# Mutating a minibinder against a lipocalin-like protein

The target is a lipocalin-like domain-containing protein from Acetobacteraceae.

Target sequence: MQRRIMPALAVSAVILGLALPGDEAVAQTARDLVGTWTAVSITTGQGSNQVDLFGPNPRGILILGADGRYVWVAMRRELPVFASNVRTRGTPEENTAIVQGSLAQFGTYTVDEANRTLILRIEASTFPNTAGAEQRRPFTLSGDMLTIANPASSSGQVSQAVWRRAQ

Starting minibinder sequence: SADAAETADLLRRFFRLARKYGDSPAFQRHFRQFLARQAKILRSFLENLAGTDDPLVRRENFRRFQALSRANLRDAVNAAEKELEGR

In silico complex, binder last:
């Protein structure tokens, strides 16, 4: 038993490696957020139980307009094509995969710079339970990487989206 | 870095538990749980890595892999110490 545990721990140490230097950039103004951002990761859960909400390599675009409007679209890298080729005639499995595998919403935003928080007023969403809601989303901006959190609701789900500035 | 120092500390503590309690069913359970979670973390990392050639995205994927792996190690060490040593 100990003979297998010690080599396995040694291999684990090599895999874990050294942490990369992290840039702790401070977002200075709302102007730094304006622009187009593409999705890097969208996760839910905490600690070692985090999972990719839309699977690996999600597709997504976040547009934060200078006029205070935003568009947030995210989806799985791969979504099923409908066998019927008619959007309103999916199978139950196809419809479920699209609903669970995508989210689109838009509205307006403001920035609470002192608290590094995006304030989203959701006008419409493909998850309509949030339509009309105001959400406070803490953010961190480090260079061309923008991280936006959605603190846990009463259901205990914490989510986080990492975005990069579009090239 | 602070992250590297924490990882080294957690590894030292886990190796110590392995030396002292390696034949204990409780330690072996915590170690199996750690390995199972680490396999999931590794699979997720490899899937994300395979889907992109973007250097910025690949660097973020690796940073996330390191952070999740450190969290898994921390959880395993803390849980094992609590059960075996009453922390």
């Amino acid at each position: 038993m100990q003979r297998r545990i010690m080599p396995a721990l040694a291999v684990s140490a090599v895999i874990l490696g050294l942490a990369l230097p992290g840039d702790e950039a401070v977002a200075q103004t709302a102007r730094d957020l304006v622009g187009t951002w593409t999705a890097v990761s969208i996760t839910t859960g905490q600690g070692s139980n985090q999972v990719d909400l839309f699977g690996p390599n999600p597709r997504g675009i976040l547009i934060l307009g200078a006029d205070g409007r935003y568009v947030w679209v995210a989806m799985r890298r791969e979504l099923p094509v409908f066998a019927s080729n008619v959007r309103t005639r999916g199978t139950p499995e196809e419809n479920t995969a699209i609903v669970q595998g995508s989210l689109a919403q838009f509205g307006t935003y403001t920035v609470d710079e002192a608290n590094r928080t995006l304030i989203l007023r959701i006008e419409a969403s493909t998850f309509p339970n949030t339509a009309g809601a105001e959400q406070r989303r803490p953010f961190t901006l480090s260079g061309d990487m923008l991280t936006i959190a959605n603190p846990a609701s009463s259901s205990g789900q914490v989510s986080q989206a990492v975005w990069r500035r579009a090239q | 870095s602070a992250d590297a120092a924490e990882t080294a500390d957690l590894l030292r503590r886990f190796f110590r538990l392995a030396r002292k309690y390696g034949d204990s069913p409780a330690f072996q359970r915590h170690f199996r749980q750690f390995l199972a979670r680490q396999a999931k973390i590794l699979r997720s990392f490899l899937e994300n890595l395979a889907g992109t050639d973007d250097p910025l995205v690949r660097r973020e994927n690796f940073r996330r892999f390191q952070a999740l792996s450190r969290a898994n190690l921390r959880d395993a060490v803390n849980a094992a110490e609590k059960e075996l040593e009453g922390r």

Every structure and outcome described here comes from computational prediction rather than measurement.

## 1. Candidate p.Asn48Ser

The mutation p.Asn48Ser is predicted to leave a weaker binder than the starting design, our first baseline. In the binder's second helix, Asn48 hydrogen-bonds to target Asp52 and Asn57 and rests against target Pro56. The candidate cannot be placed reliably on the target, so its contacts are unknown. Serine is shorter and lacks the amide, which probably makes it a poorer bridge between these loop residues. We keep Asn48.

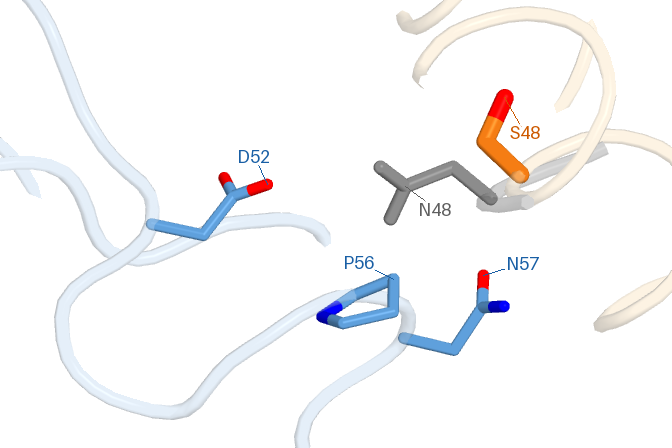
Binder p.Asn48Ser beside target Asp52, Pro56 and Asn57, with the old side chain gray, the new one orange and target residues blue. Throughout, dashed lines are the polar contacts of just the one model drawn; the description keeps to bonds found in a majority of the models.

## 2. Candidate p.Arg19Lys

The binder receives p.Arg19Lys, and the predicted outcome for binding is essentially no change. Arg19, in the first helix, hydrogen-bonds to target Gln2 through its backbone. Lysine offers the same backbone and positive charge, which may explain the tolerance, although the candidate's position on the target is uncertain. The baseline stays as it is.

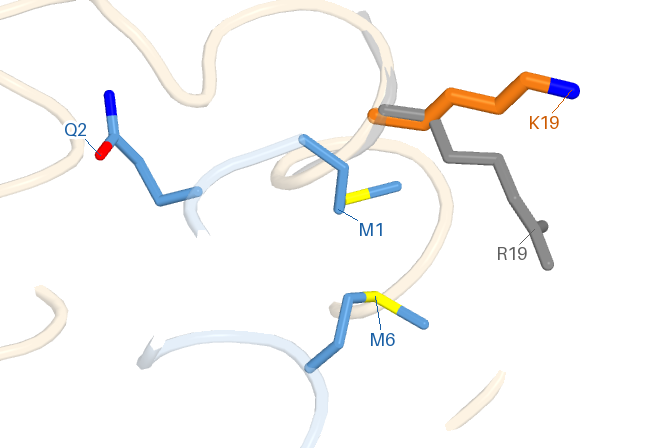
Binder p.Arg19Lys with target Met1, Gln2 and Met6.

## 3. Candidate p.Arg59Leu

The p.Arg59Leu variant is modelled as binding the target less well. Arg59, in the binder's third helix, only grazes target Leu20, and no dependable arrangement emerges for the leucine version. The mutation trades a charged side chain for a hydrophobic one, but so faint a contact does not explain the decline. Arg59 remains.

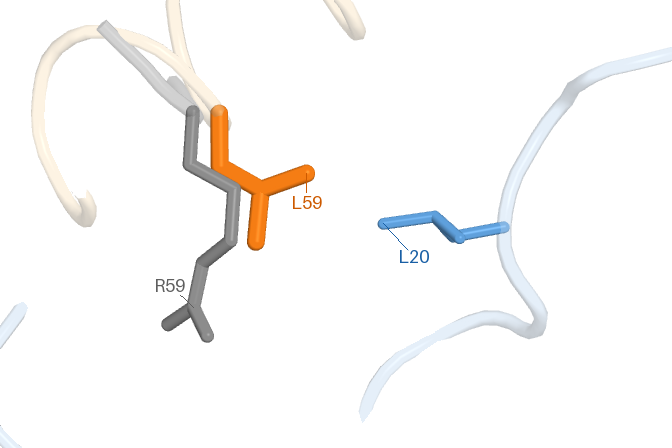
Binder p.Arg59Leu with target Leu20.

## 4. Candidate p.Leu68Arg

Our model suggests that p.Leu68Arg has little effect on recognition of the target. Leu68, in the binder's third helix, lies against Gln50 in a target loop. Arginine instead hydrogen-bonds to that residue's backbone, while binder Ile41 picks up a contact with target Ser48. The new interactions may simply balance the lost packing: an added hydrogen bond need not be a net gain. We retain leucine.

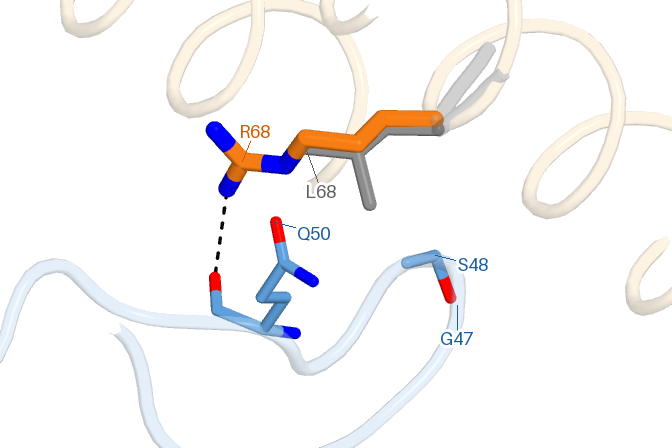
Binder p.Leu68Arg with target Gly47, Ser48 and Gln50.

## 5. Candidate p.Asp54Tyr + p.Arg64Gln

Together, p.Asp54Tyr + p.Arg64Gln leave a binder predicted to be about as good as the baseline. Both original residues form salt bridges: Asp54, in a binder loop, with target Arg164, and Arg64, in the third helix, with target Asp52. Neutral tyrosine and glutamine cannot keep those charge pairs, though both can hydrogen-bond. Without a trustworthy structure for the candidate, the even result goes unexplained. Neither mutation is adopted.

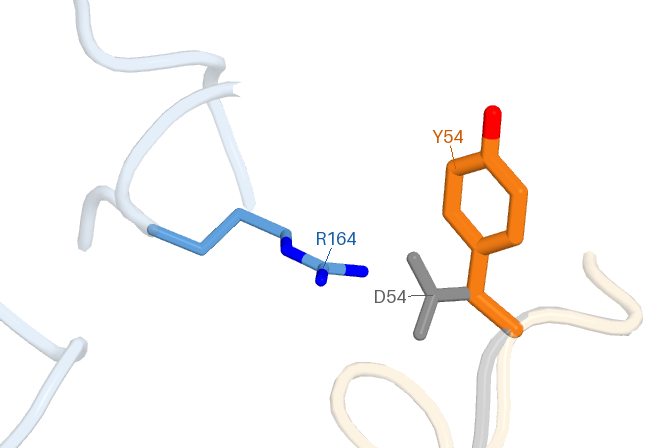
Binder p.Asp54Tyr with target Arg164, the variant superimposed on the baseline's pose.

## 6. Candidate p.Arg59Tyr + p.Asn72Ser

Two changes are made to the third helix, p.Arg59Tyr + p.Asn72Ser, and the computed outcome for binding is a decline. In the baseline, binder Arg59 brushes target Leu20 and binder Asn72 sits against target Ser48. The candidate's placement is unresolved. Losing the charge at position 59 could matter, as could shortening the side chain at 72, but the effects cannot be separated. We discard the pair.

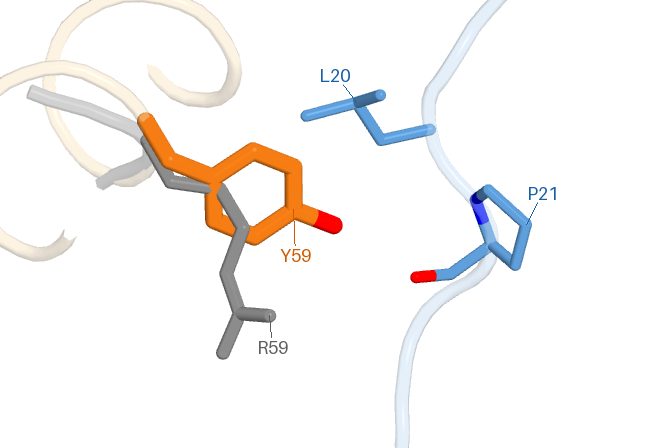
Binder p.Arg59Tyr with target Leu20 and Pro21, the variant overlaid on the baseline's pose.

## 7. Candidate p.Gln28Glu + p.Val57Phe

For the p.Gln28Glu + p.Val57Phe variant, the interface is predicted to bind worse. Binder Gln28, in the second helix, touches target Met1, while binder Val57, in the third, meets Val40 on a target strand. The new contacts cannot be read with confidence. A phenyl ring may crowd the valine pairing, or the added negative charge may be unwelcome. The baseline is unchanged.

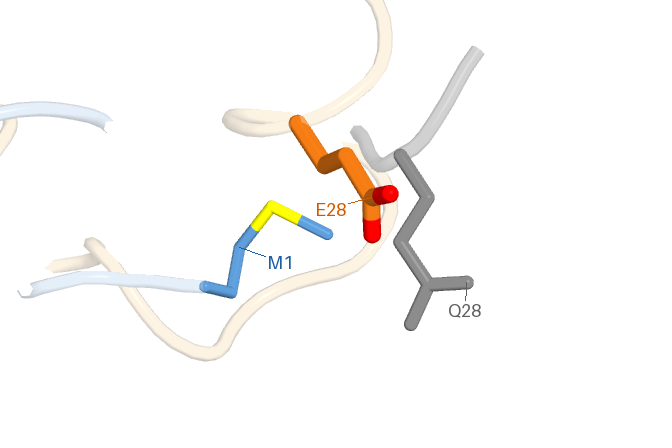
Binder p.Gln28Glu with target Met1.

## 8. Candidate p.Asn61Tyr

Our model suggests that p.Asn61Tyr greatly enhances recognition of the target. Asn61, in the binder's third helix, has no consistent partner across the interface. Tyrosine packs against target Val40 and hydrogen-bonds both to that residue's backbone and to target Asn57. Meanwhile, a backbone hydrogen bond to target Asn57 passes from binder Glu47 to binder Gly51.

Tyrosine probably spans a gap that asparagine cannot. Its ring suits the nonpolar valine, and its hydroxyl suits the polar groups nearby. This candidate becomes the baseline.

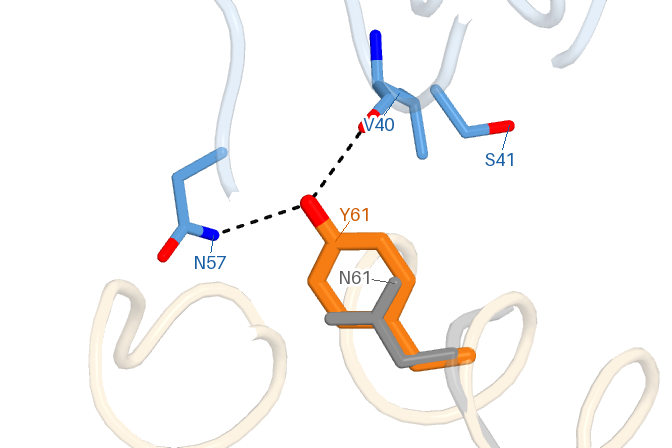
Binder p.Asn61Tyr with target Val40, Ser41 and Asn57.

## 9. Candidate p.Arg64Ile

The mutation p.Arg64Ile is expected to leave a far weaker binder. It removes the salt bridge from binder Arg64 to target Asp52, and the complex no longer has a well-defined arrangement. Glutamine at this position is tolerated in candidate 5, albeit with a second mutation and an earlier baseline, so charge may not be the whole story. A plausible reading is that short, branched, nonpolar isoleucine offers the aspartate no polar partner at all. We keep Arg64.

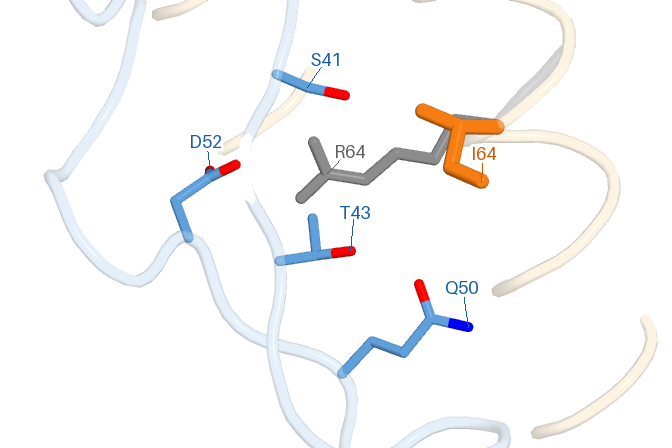
Binder p.Arg64Ile with target Ser41, Thr43, Gln50 and Asp52, the variant superimposed on the baseline's pose.

## 10. Candidate p.Leu56Glu

With p.Leu56Glu introduced, the modelled outcome for binding is no appreciable change. Leu56, in the binder's third helix, makes only glancing contact with target Asp144, Met145 and Arg164. Glutamate settles against Arg164 but forms no salt bridge. Placing opposite charges close together apparently does not suffice here, perhaps because the acidic target Asp144 is also nearby. Leu56 stays.

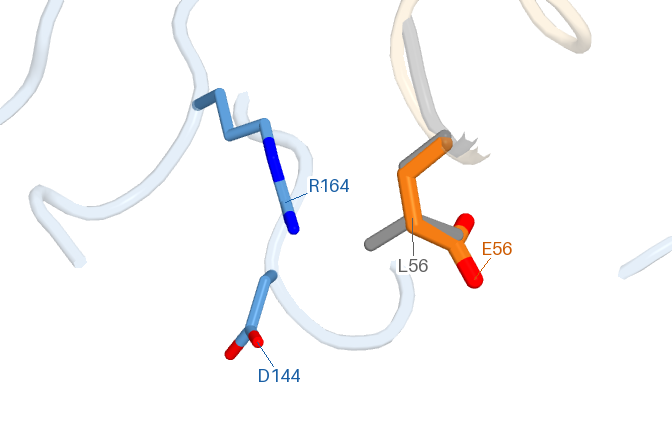
Binder p.Leu56Glu with target Asp144 and Arg164.

## 11. Candidate p.Phe15Leu

The p.Phe15Leu variant is predicted to bind much as the baseline does. In the binder's first helix, Phe15 leans on target Leu9, whereas the new leucine meets target Met6. One hydrophobic contact replaces another, suggesting that this stretch near the target's N-terminus does not require an aromatic partner at position 15. The mutation is not carried forward.

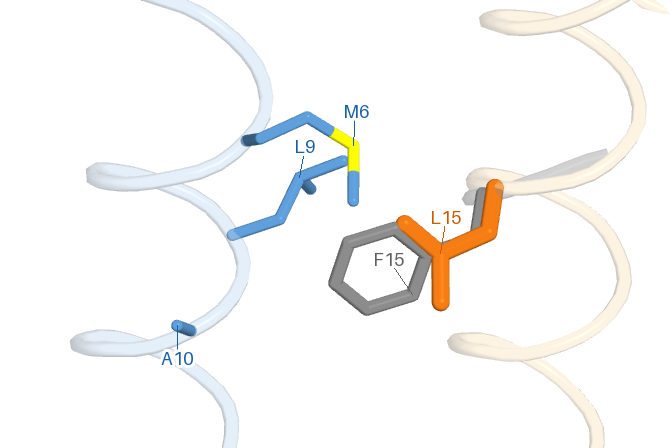
Binder p.Phe15Leu with target Met6, Leu9 and Ala10.

## 12. Candidate p.Asp54Gln + p.Phe62Ile

Our model suggests that p.Asp54Gln + p.Phe62Ile severely hinders recognition of the target. Binder position 54 gives up its salt bridge with target Arg164 and touches target Val158 instead. In the binder's third helix, Phe62 covers target Leu18 and Leu20, but isoleucine reaches only Leu20.

The whole binder also docks differently, so these contacts may reflect the move as much as the local chemistry. Neither mutation can be blamed alone, especially since candidate 5 loses Asp54 with no evident net cost. We reject the pair.

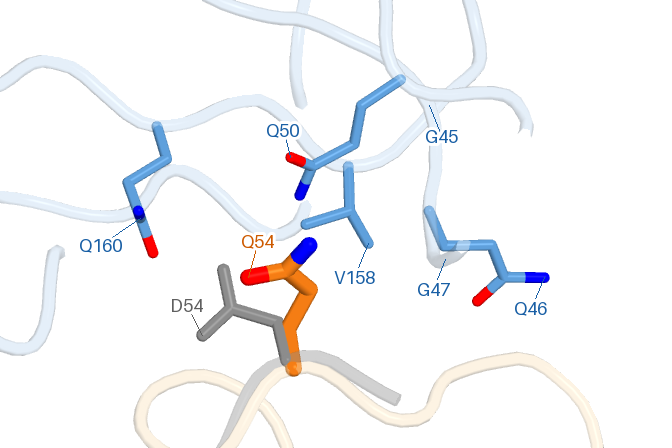
Binder p.Asp54Gln with target residues including Gln46, Gln50, Val158 and Gln160, the baseline binder overlaid on the new pose.

## 13. Candidate p.Gln66Asp + p.Asp75Glu

The pair p.Gln66Asp + p.Asp75Glu is predicted to yield a stronger binder. Both positions lie in the third helix. Binder Gln66 hydrogen-bonds to the backbone of target Leu18, a residue that aspartate scarcely reaches. Binder Asp75 hydrogen-bonds to target Ser48, and glutamate keeps that bond while adding one to the serine's backbone. Elsewhere, binder Gly51 loses its bond to target Asn57.

Glutamate's extra methylene may let its carboxylate engage the target loop more fully, but neither mutation is tested alone. Both enter the baseline.

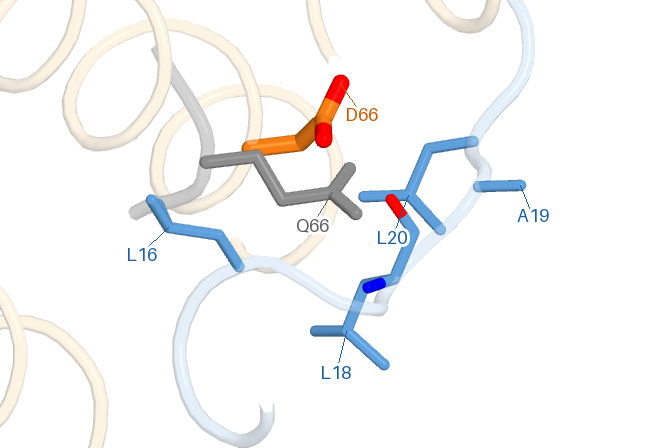
Binder p.Gln66Asp with target Leu16, Leu18, Ala19 and Leu20.

## 14. Candidate p.Asn48Ser

The change p.Asn48Ser is now made to the updated baseline, and the expected outcome for binding is a decline. Binder Asn48 hydrogen-bonds to target Asp52 and the backbone of target Asn57, and packs against target Pro56. Serine loses these interactions, making only a bond from its own backbone to Asn57. Together with candidate 1, this suggests that the loop needs the reach and hydrogen bonding of the amide. Asparagine stays.

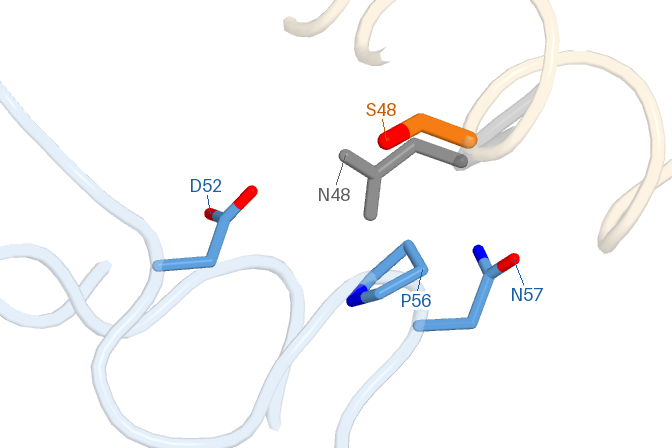
Binder p.Asn48Ser with target Asp52, Pro56 and Asn57.

## 15. Candidate p.Ser44Gln

For the p.Ser44Gln variant, the interface is computed to bind better. Ser44, in the binder's second helix, hydrogen-bonds to target Asp52. Glutamine bonds to that residue's backbone instead and also lies against target Val51. The longer side chain probably helps by adding packing surface while keeping a polar tip for the loop's main chain. We adopt this candidate as the baseline.

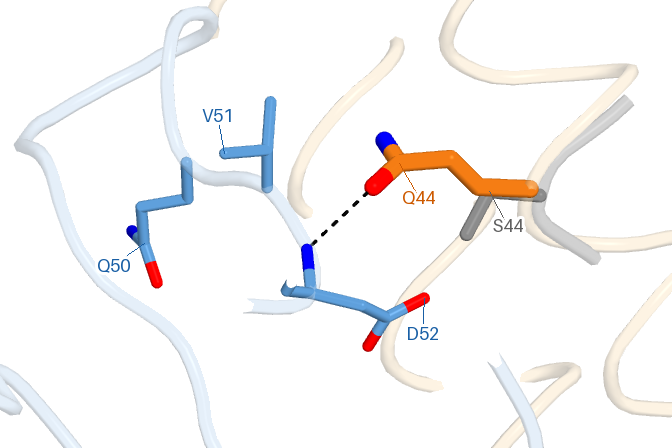
Binder p.Ser44Gln with target Gln50, Val51 and Asp52.

## 16. Candidate p.Thr7Ala + p.Leu68Arg

Our model suggests that p.Thr7Ala + p.Leu68Arg strongly impairs recognition of the target. Thr7, in the binder's first helix, has no stable target contact in the baseline, while alanine meets target Leu18. Binder Arg68 again swaps packing against target Gln50 for a bond to its backbone.

The binder shifts, bringing its Val57 against target Arg164 and its Arg64 into a hydrogen bond with target Gln50. However, binder Phe27 leaves target Ile5, binder Gln44 leaves target Val51, and binder Asn48 loses its bond to target Asp52. These losses seem to outweigh the gains. Since p.Leu68Arg alone is neutral in the starting design, the cause could be alanine, the combination or the altered baseline. Neither mutation is kept.

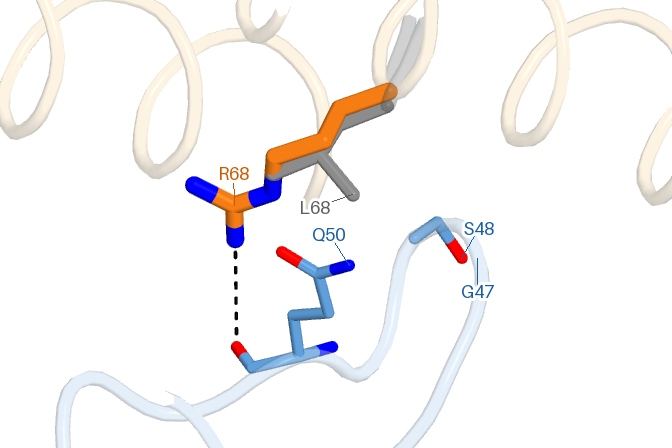
Binder p.Leu68Arg with target Gly47, Ser48 and Gln50.

## 17. Candidate p.Glu60Asp + p.Phe65Leu

The combination p.Glu60Asp + p.Phe65Leu leaves a binder predicted to be much weaker. In the third helix, binder Glu60 fits against target Val40, Met145 and Val162, despite sitting near the similarly charged target Asp23. Binder Phe65 only skims target Leu16.

The candidate has no reliable docked structure. Aspartate may be too short to preserve the packing while still carrying the unfavorable charge, but losing the phenyl ring could also matter, perhaps within the binder's own fold. We keep the baseline.

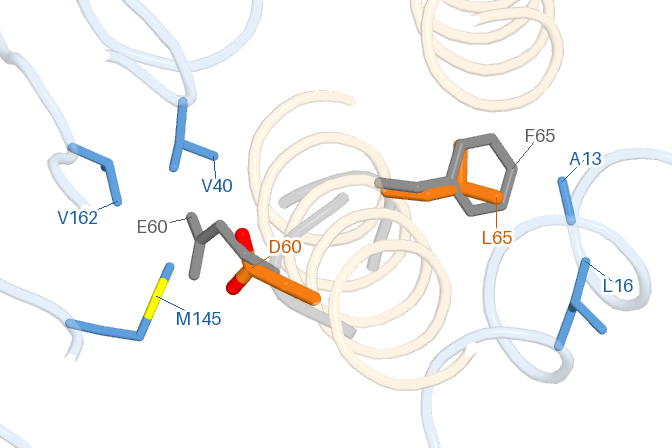
Binder p.Glu60Asp + p.Phe65Leu with target Ala13, Leu16, Val40, Met145 and Val162, the variant superimposed on the baseline's pose.

## The resulting design

The best design overall is candidate 15, which carries p.Ser44Gln + p.Asn61Tyr + p.Gln66Asp + p.Asp75Glu. It is predicted to bind far better than the starting design, and its interface is modelled with confidence.

Final sequence: SADAAETADLLRRFFRLARKYGDSPAFQRHFRQFLARQAKILRQFLENLAGTDDPLVRREYFRRFDALSRANLREAVNAAEKELEGR

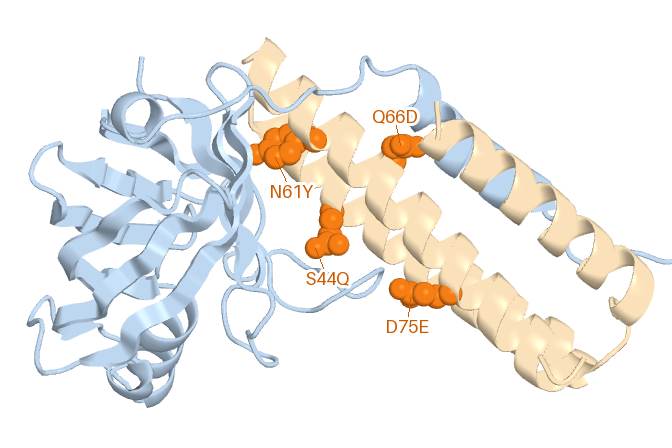
The whole final complex, with the target pale blue, the binder pale orange and side chains that differ from the start shown as orange spheres.

## What this target wants from a binder

The predictions favor an interface carried mainly by the binder's second and third helices. Against the target's strands, they favor tyrosine at binder position 61, which joins packing on target Val40 with hydrogen bonds and gives the largest single step forward. Beside it, compact Val57 also meets target Val40, and the longer Glu60 covers target Val40, Met145 and Val162.

Along the target's loop residues from Ser48 to Asn57, they favor polar side chains long enough to reach the backbone: amides at binder positions 44 and 48, and possibly glutamate at 75, whose benefit is seen only together with Asp66. The best design also keeps salt bridges from binder Arg64 to target Asp52 and from binder Asp54 to target Arg164. Binder Leu68 packs against target Gln50, and binder Phe27 and Phe31 against target Ile5.

The predictions disfavor serine at binder position 48, isoleucine at 64 and, for unclear reasons, leucine at 59. Paired mutations give more tentative warnings against enlarging Val57, shortening Glu60, or removing the rings of Phe62 and Phe65. Both candidates seen to reposition the binder fare much worse, so the predictions favor adding contacts while leaving the existing network in place.